# Tuning a minibinder against a Sinosporangium protein

The starting design is a 67-residue minibinder that lays its second strand alongside a strand of the target and rests two helices on a mostly hydrophobic surface beside it. The target is a Sinosporangium protein of the polyketide cyclase / dehydrase and lipid transport family. All structures and binding effects here are computed, not measured.

Target sequence: MDSASQGAADLLTGLGQAAVRFGNVGRAVHQAHQPFVRWEPFSRLSRSGVATGMVFVLPDGREVCFEVGVAMDGQGFRVRGEVSDEGERLVELPVSDTANVRECLVVLRAYVGEVTGPARRILDERMAALHEPD

Starting binder: PPEGYRVRYDPENDDVEIEVTGEEAKREFYRRLLERLAENGVPIDEDDDPLEIIFRVAEDYVERNFQ

Predicted complex (target, then binder):
């Protein structure tokens, strides 16, 4: 197996693990708010990079999105992570430039934790503000 | 076309985006891409970037299964 194929396999494995983690966290958060919240895990892939995450749709139609992504940056990999409520950035992690796949995956795993860690709190706060203002 | 997959063409940047939604489809997507890569069914040069390889494998998978 050559180095290029191994790098791609390692990235796919790490991205798949990230996707599983979003699924697990998303399912737990969704179950805490049924039937008022819909959710959908997603992945997007283009020539510019790969992103994976989850989106929650609140009763008023607002979308709260949790996402990490990897893109090419020169000869290395750029890792990003964010949480947004429509256009408002609730969490915006520093963009990290990494030199190789191994470093990229270390950062990616950390960013998945940073993005998913506050998910329950963010959804609880948003639902409390929306659902119970009486 | 399989449930949970969407392919969008961005004419401004001449780029194709593959989007997978749903827990099962998302998990299956990565597994299937790893299987295709391991089968050596897609031409790969020693100099190719890993992300480019992943995109090429994904394109091949979509072309074979979804048209």
């Amino acid at each position: 197996m050559d180095s290029a194929s191994q790098g791609a396999a390692d990235l796919l494995t790490g991205l798949g693990q990230a996707a599983v983690r979003f699924g697990n966290v998303g399912r737990a958060v969704h179950q805490a708010h049924q039937p008022f919240v819909r959710w959908e895990p997603f992945s997007r892939l283009s020539r510019s990079g790969v992103a994976t995450g989850m989106v929650f749709v609140l009763p008023d139609g607002r979308e709260v999105c949790f996402e990490v992504g990897v893109a090419m940056d020169g000869q290395g990999f750029r890792v990003r992570g964010e949480v947004s409520d429509e256009g408002e950035r609730l969490v915006e992690l520093p963009v990290s430039d990494t030199a190789n796949v191994r470093e990229c995956l270390v950062v990616l795993r950390a960013y998945v934790g940073e993005v998913t860690g506050p998910a329950r709190r963010i959804l609880d706060e948003r639902m409390a503000a929306l659902h119970e203002p009486d | 076309p399989p449930e949970g997959y969407r392919v969008r063409y961005d004419p401004e940047n001449d780029d194709v985006e593959i989007e997978v939604t749903g827990e099962e489809a998302k998990r299956e997507f990565y597994r299937r891409l790893l299987e295709r890569l391991a089968e050596n069914g897609v031409p790969i040069d020693e100099d190719d970037d890993p992300l480019e390889i992943i995109f090429r494998v994904a394109e091949d998978y979509v072309e074979r299964n979804f048209q």

Binder Ile18, Val20 and Gly22 form backbone hydrogen bonds with target Leu45, Ser43 and Pro41. The binder's helices meet the target helix bearing Ala8 and Leu12. Each mutant is built from and compared with the reference, meaning the best design so far.

## The helices and the paired strand

Should Ile53 to Lys and Phe55 to Gln, both in the second helix, go into affinity maturation? No; together they are predicted to undermine binding severely. Ile53 sits against target Ala4 and Ala8, and Phe55 against target Leu45, Ser46 and Arg47. Neither polar replacement holds a lasting contact, and the binder shifts position. Lost hydrophobic contact is a likely cause, though the blame cannot be divided between the swaps.

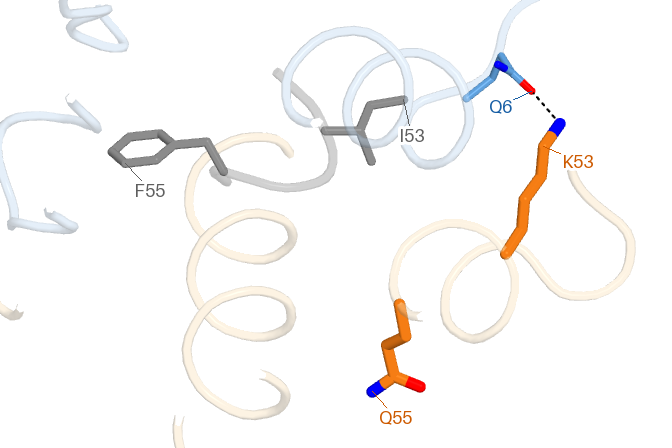
Ile53 to Lys and Phe55 to Gln near target Gln6, with the old binder laid onto the new pose, old side chains gray, new ones orange and the target blue. In every panel, a dashed line is a polar contact in that particular model; the description keeps to bonds found in a majority of the models.

Briefly, what does Val20 to Gln do to binding? It impairs it, by prediction. The backbone bond to target Ser43 survives, and binder Thr21 gains contact with target Phe42, so the contacts don't explain the drop. Valine's preference for strands may matter.

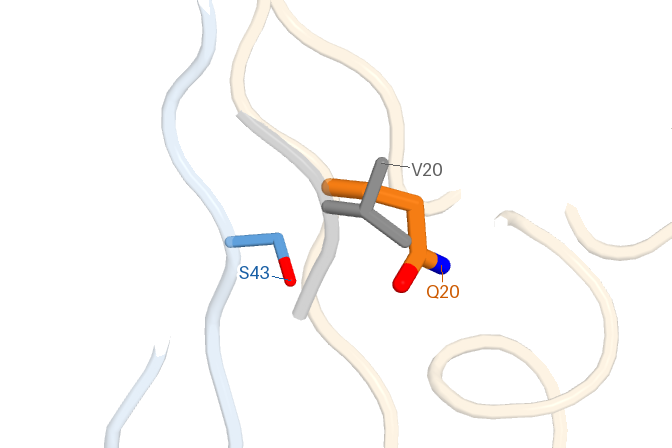
Val20 to Gln beside target Ser43.

True or false: with Leu34 to Phe, the binder falls behind the reference? True; it is predicted to bind far less well. This first-helix position keeps target Ala9 and Leu12 and adds Thr13, while binder Lys26 loses a hydrogen bond to the backbone of target Gly53. The ring may be too bulky for the space between the helices.

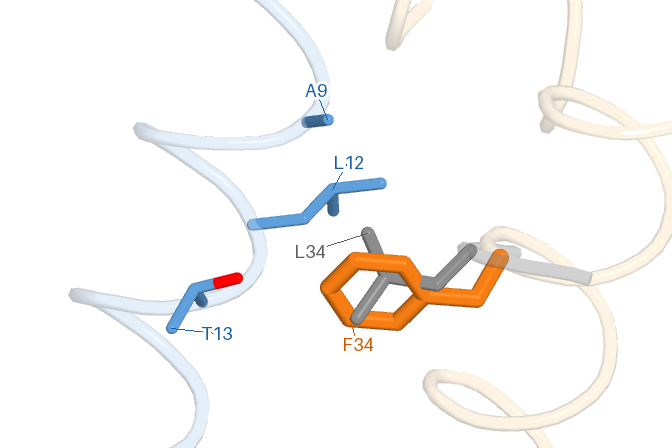
Leu34 to Phe with target Ala9, Leu12 and Thr13.

Is Ile53 to His worth carrying forward? No; modelled binding falls sharply. Histidine keeps target Ala8 but trades Ala4 for Ser5, and other contacts rearrange. The target's small, nonpolar alanines probably suit an aliphatic partner better than a polar ring.

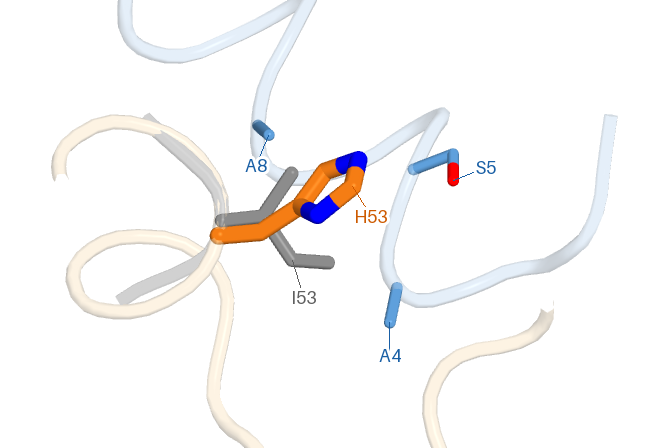
Ile53 to His with target Ala4, Ser5 and Ala8.

## Charged side chains around the strand

How does Glu19 to Lys affect binding? It has essentially no predicted effect. Lysine stays against target Arg44 and also reaches Phe42. Tolerance of a charge reversal suggests that this strand position contributes little through charge.

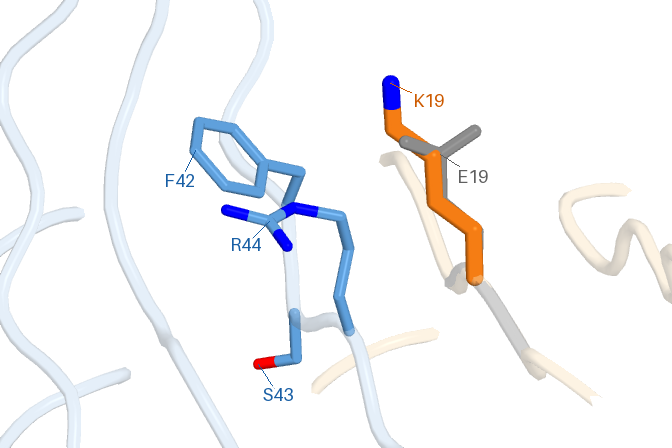
Glu19 to Lys with target Phe42, Ser43 and Arg44.

True or false: Glu17 to Asp weakens the binder's hold? False; it is predicted to bind better, and this mutant becomes the reference. Glutamate lies against target Arg44 and Ser46, whereas the shorter aspartate only grazes Leu45 and Ser46. Binder Phe29 gains contact with target Leu45, and binder Asp15 lets go of target Arg47. The benefit may come from the surroundings resettling, since aspartate's own contacts don't account for it.

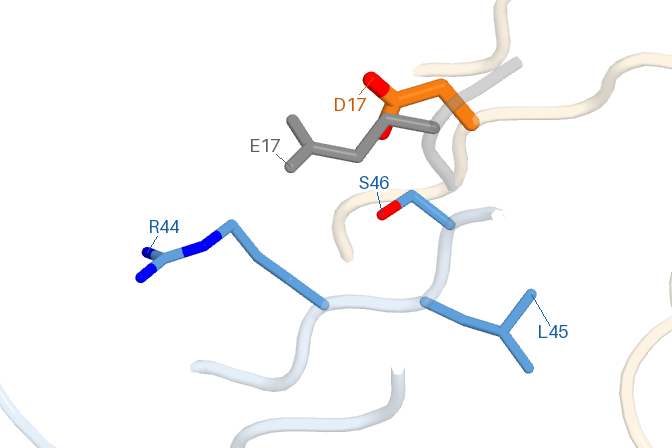
Glu17 to Asp with target Arg44, Leu45 and Ser46.

Should Lys26 to Ile, in the first helix, be kept? Yes; it boosts computed binding and joins Asp17 in the reference. Lysine touches target Ala19, Pro41, Phe42 and Ser43, and hydrogen-bonds to Thr52 and the backbones of Phe42 and Gly53. Isoleucine keeps only the contact with Pro41 and Phe42. Pulling a charged group out of water is costly, and lysine's hydrogen bonds may not repay that cost.

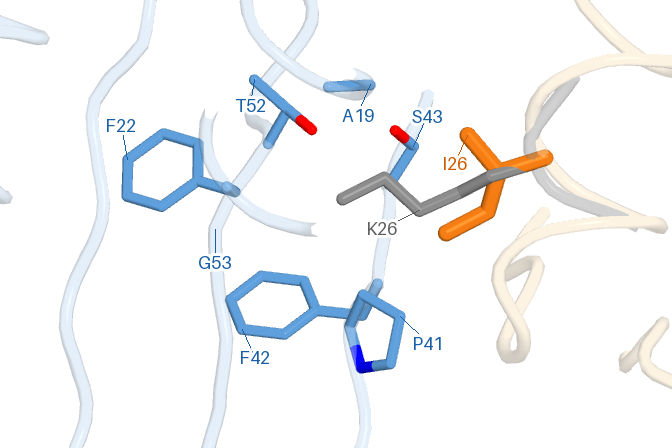
Lys26 to Ile among target Ala19, Phe22, Pro41, Phe42, Ser43, Thr52 and Gly53.

## Around target Leu45, Arg47 and Met72

What do Val16 to Ile and Leu33 to Phe do together? They impair predicted binding. Strand position 16 only skims target residues 45 to 47 either way, while in the first helix Phe33 keeps target Leu12 and adds Leu45. Both side chains grow, so crowding is possible, but neither swap is tested alone.

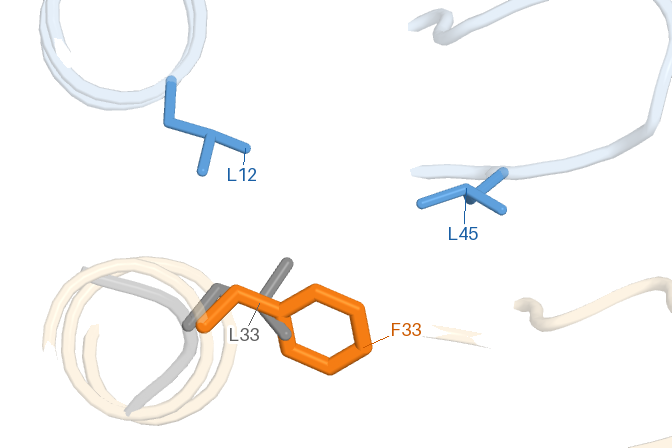
Leu33 to Phe with target Leu12 and Leu45.

True or false: with Asp49 to Ser and Phe55 to His, the binder no longer binds as well as the reference? False; the prediction is better binding, and both swaps are carried forward. Loop residue 49 eases away from target Met72, while His55 keeps the phenylalanine's contacts with target Ser46 and Arg47. Binder Asn13 gains a backbone hydrogen bond to that arginine. A polar ring may suit this polar patch, but the credit belongs to the pair.

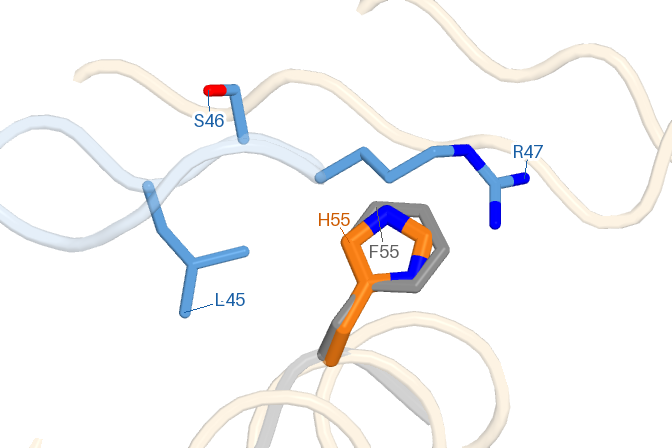
Phe55 to His with target Leu45, Ser46 and Arg47.

Does His55 to Thr belong in the next round? No; it is expected to undermine binding. Threonine reaches target Arg47 but not Ser46. The arginine gains a salt bridge to binder Glu59 and a hydrogen bond to Asp15, while losing its bond to Asn13. A ring perhaps covers this patch better than a short, branched side chain, which is also less comfortable in a helix.

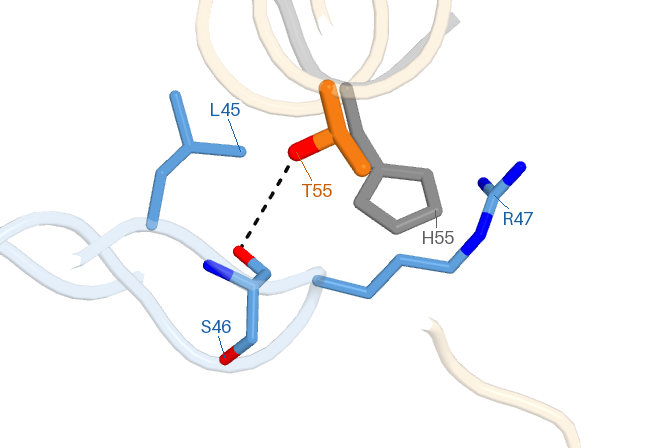
His55 to Thr with target Leu45, Ser46 and Arg47.

In short, what comes of Gly41 to Glu with Pro50 to Val? Computed binding is about level, so the reference stands. Loop position 41 has no lasting target contact in either form. In the second helix, Val50 keeps proline's contacts with target Gly7, Ala8, Phe77 and Val101 and adds Ala4 and Leu11. Binder Leu51 loses target Phe77, however, which may offset any gain.

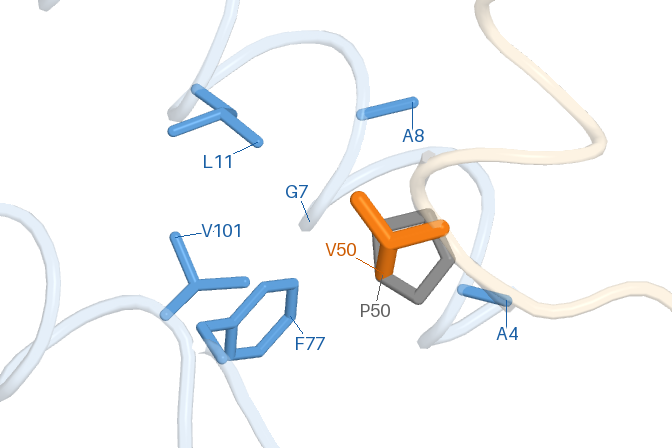
Pro50 to Val among target Ala4, Gly7, Ala8, Leu11, Phe77 and Val101.

True or false: Asn13 to Gln costs the binder affinity? False; it is predicted to bind about as well, and Asn13 stays. This loop residue bonds to target Arg47 through its backbone, which either amino acid can supply.

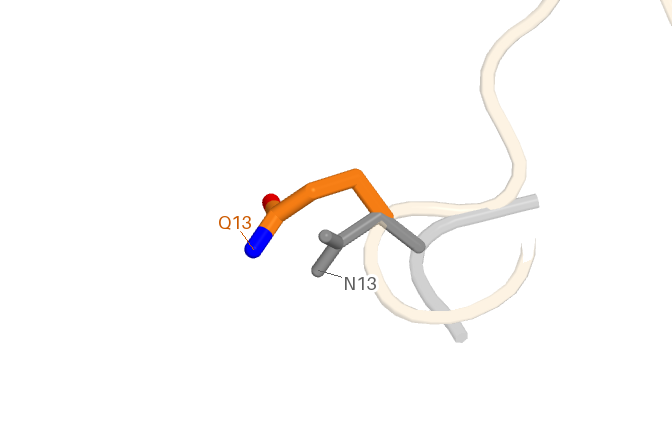
Asn13 to Gln, with no target residue near enough to draw.

Should Glu52 to Asp go into affinity maturation? It is optional; modelled binding seems unaffected, and the reference keeps glutamate. The shorter side chain in the second helix loses target Met72, which binder Ser49 picks up. The original contact looks dispensable.

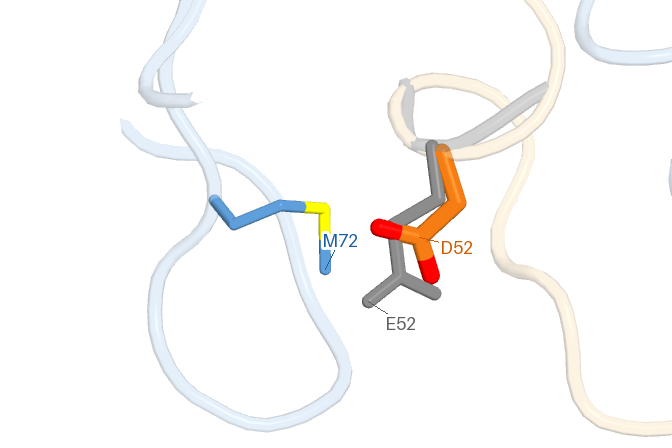
Glu52 to Asp near target Met72.

## The first helix and the strand leading into it

What is the effect of Tyr30 to Phe? There is practically none on predicted binding. Removing the hydroxyl removes a hydrogen bond to target Ser43, but the ring still lies against Leu12, Leu15, Gly16 and Ser43. The ring appears to be enough, though the reference retains tyrosine.

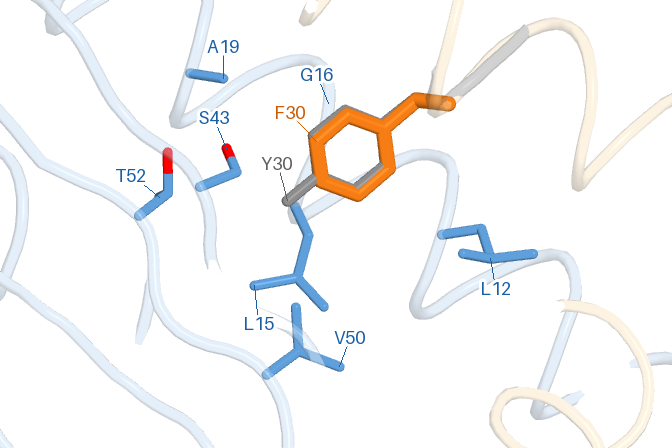
Tyr30 to Phe among target Leu12, Leu15, Gly16, Ala19, Ser43, Val50 and Thr52.

True or false: Leu37 to Asp leaves the binder weaker than the reference? True; it is computed to bind less well. Leucine covers target Ala8 and Ala9, whereas aspartate only brushes them and Ser5. A short, charged side chain is probably a poor match for this nonpolar surface.

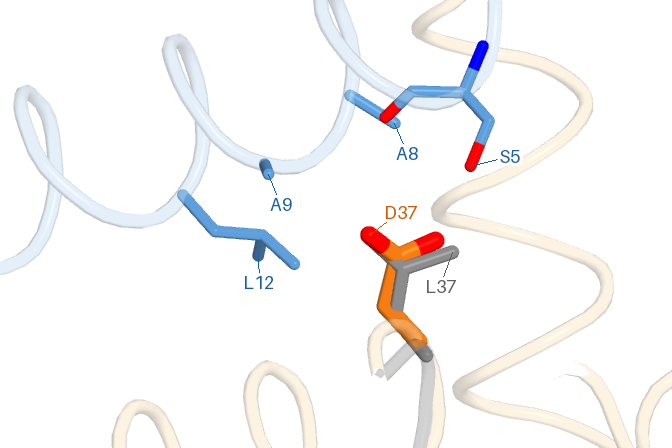
Leu37 to Asp with target Ser5, Ala8, Ala9 and Leu12.

Is Thr21 to Ser one to take forward? It is optional, with predicted binding about unchanged, and threonine stays. Both residues rest against target Glu40 from the end of the strand, suggesting that threonine's extra methyl group adds little.

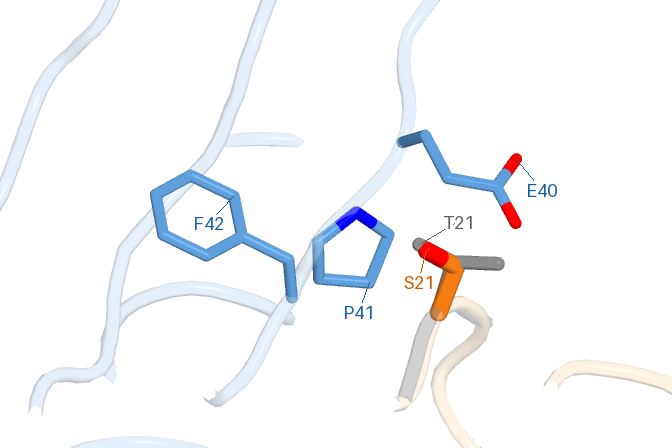
Thr21 to Ser with target Glu40, Pro41 and Phe42.

## The interface as a whole

The best design carries Glu17 to Asp, Lys26 to Ile, Asp49 to Ser and Phe55 to His. It is predicted to bind far better than the start, with a confidently modelled interface.

Final binder: PPEGYRVRYDPENDDVDIEVTGEEAIREFYRRLLERLAENGVPIDEDDSPLEIIHRVAEDYVERNFQ

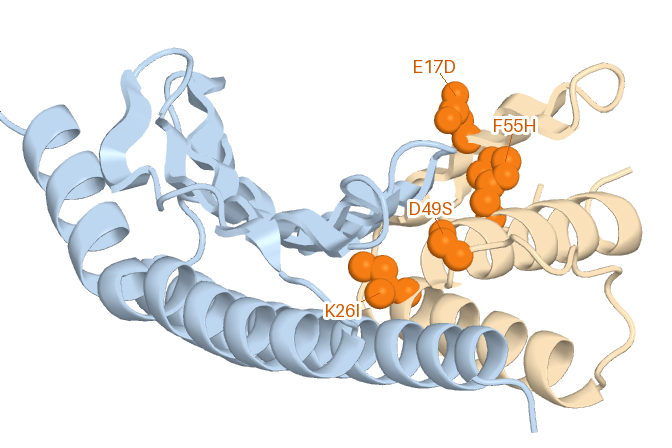
The final complex, with the target pale blue, the binder pale orange and side chains that differ from the start as orange spheres.

The predictions favor a binder that pairs its backbone with the target's strand through residues 18, 20 and 22, and covers the neighboring surface with nonpolar side chains. Binder Leu33, Leu34, Leu37, Ile53 and Ile54 gather around target Ala8 and Leu12, while Pro50 and Leu51 reach target Phe77. Position 30 takes either tyrosine or phenylalanine.

Around the strand pairing, they favor aspartate over glutamate at binder position 17, valine over glutamine at 20 and isoleucine over lysine at 26. Facing target Ser46 and Arg47, histidine at 55 does well in combination with serine at 49. Binder positions 13, 19, 21 and 52 tolerate the swaps tried.

The changes to avoid, by these predictions, are polar or charged residues at 37 and 53, a bulky ring at 34, threonine at 55, and enlarging 16 and 33 together. On this target, a side chain's fit to its surroundings appears to count for more than extra contacts.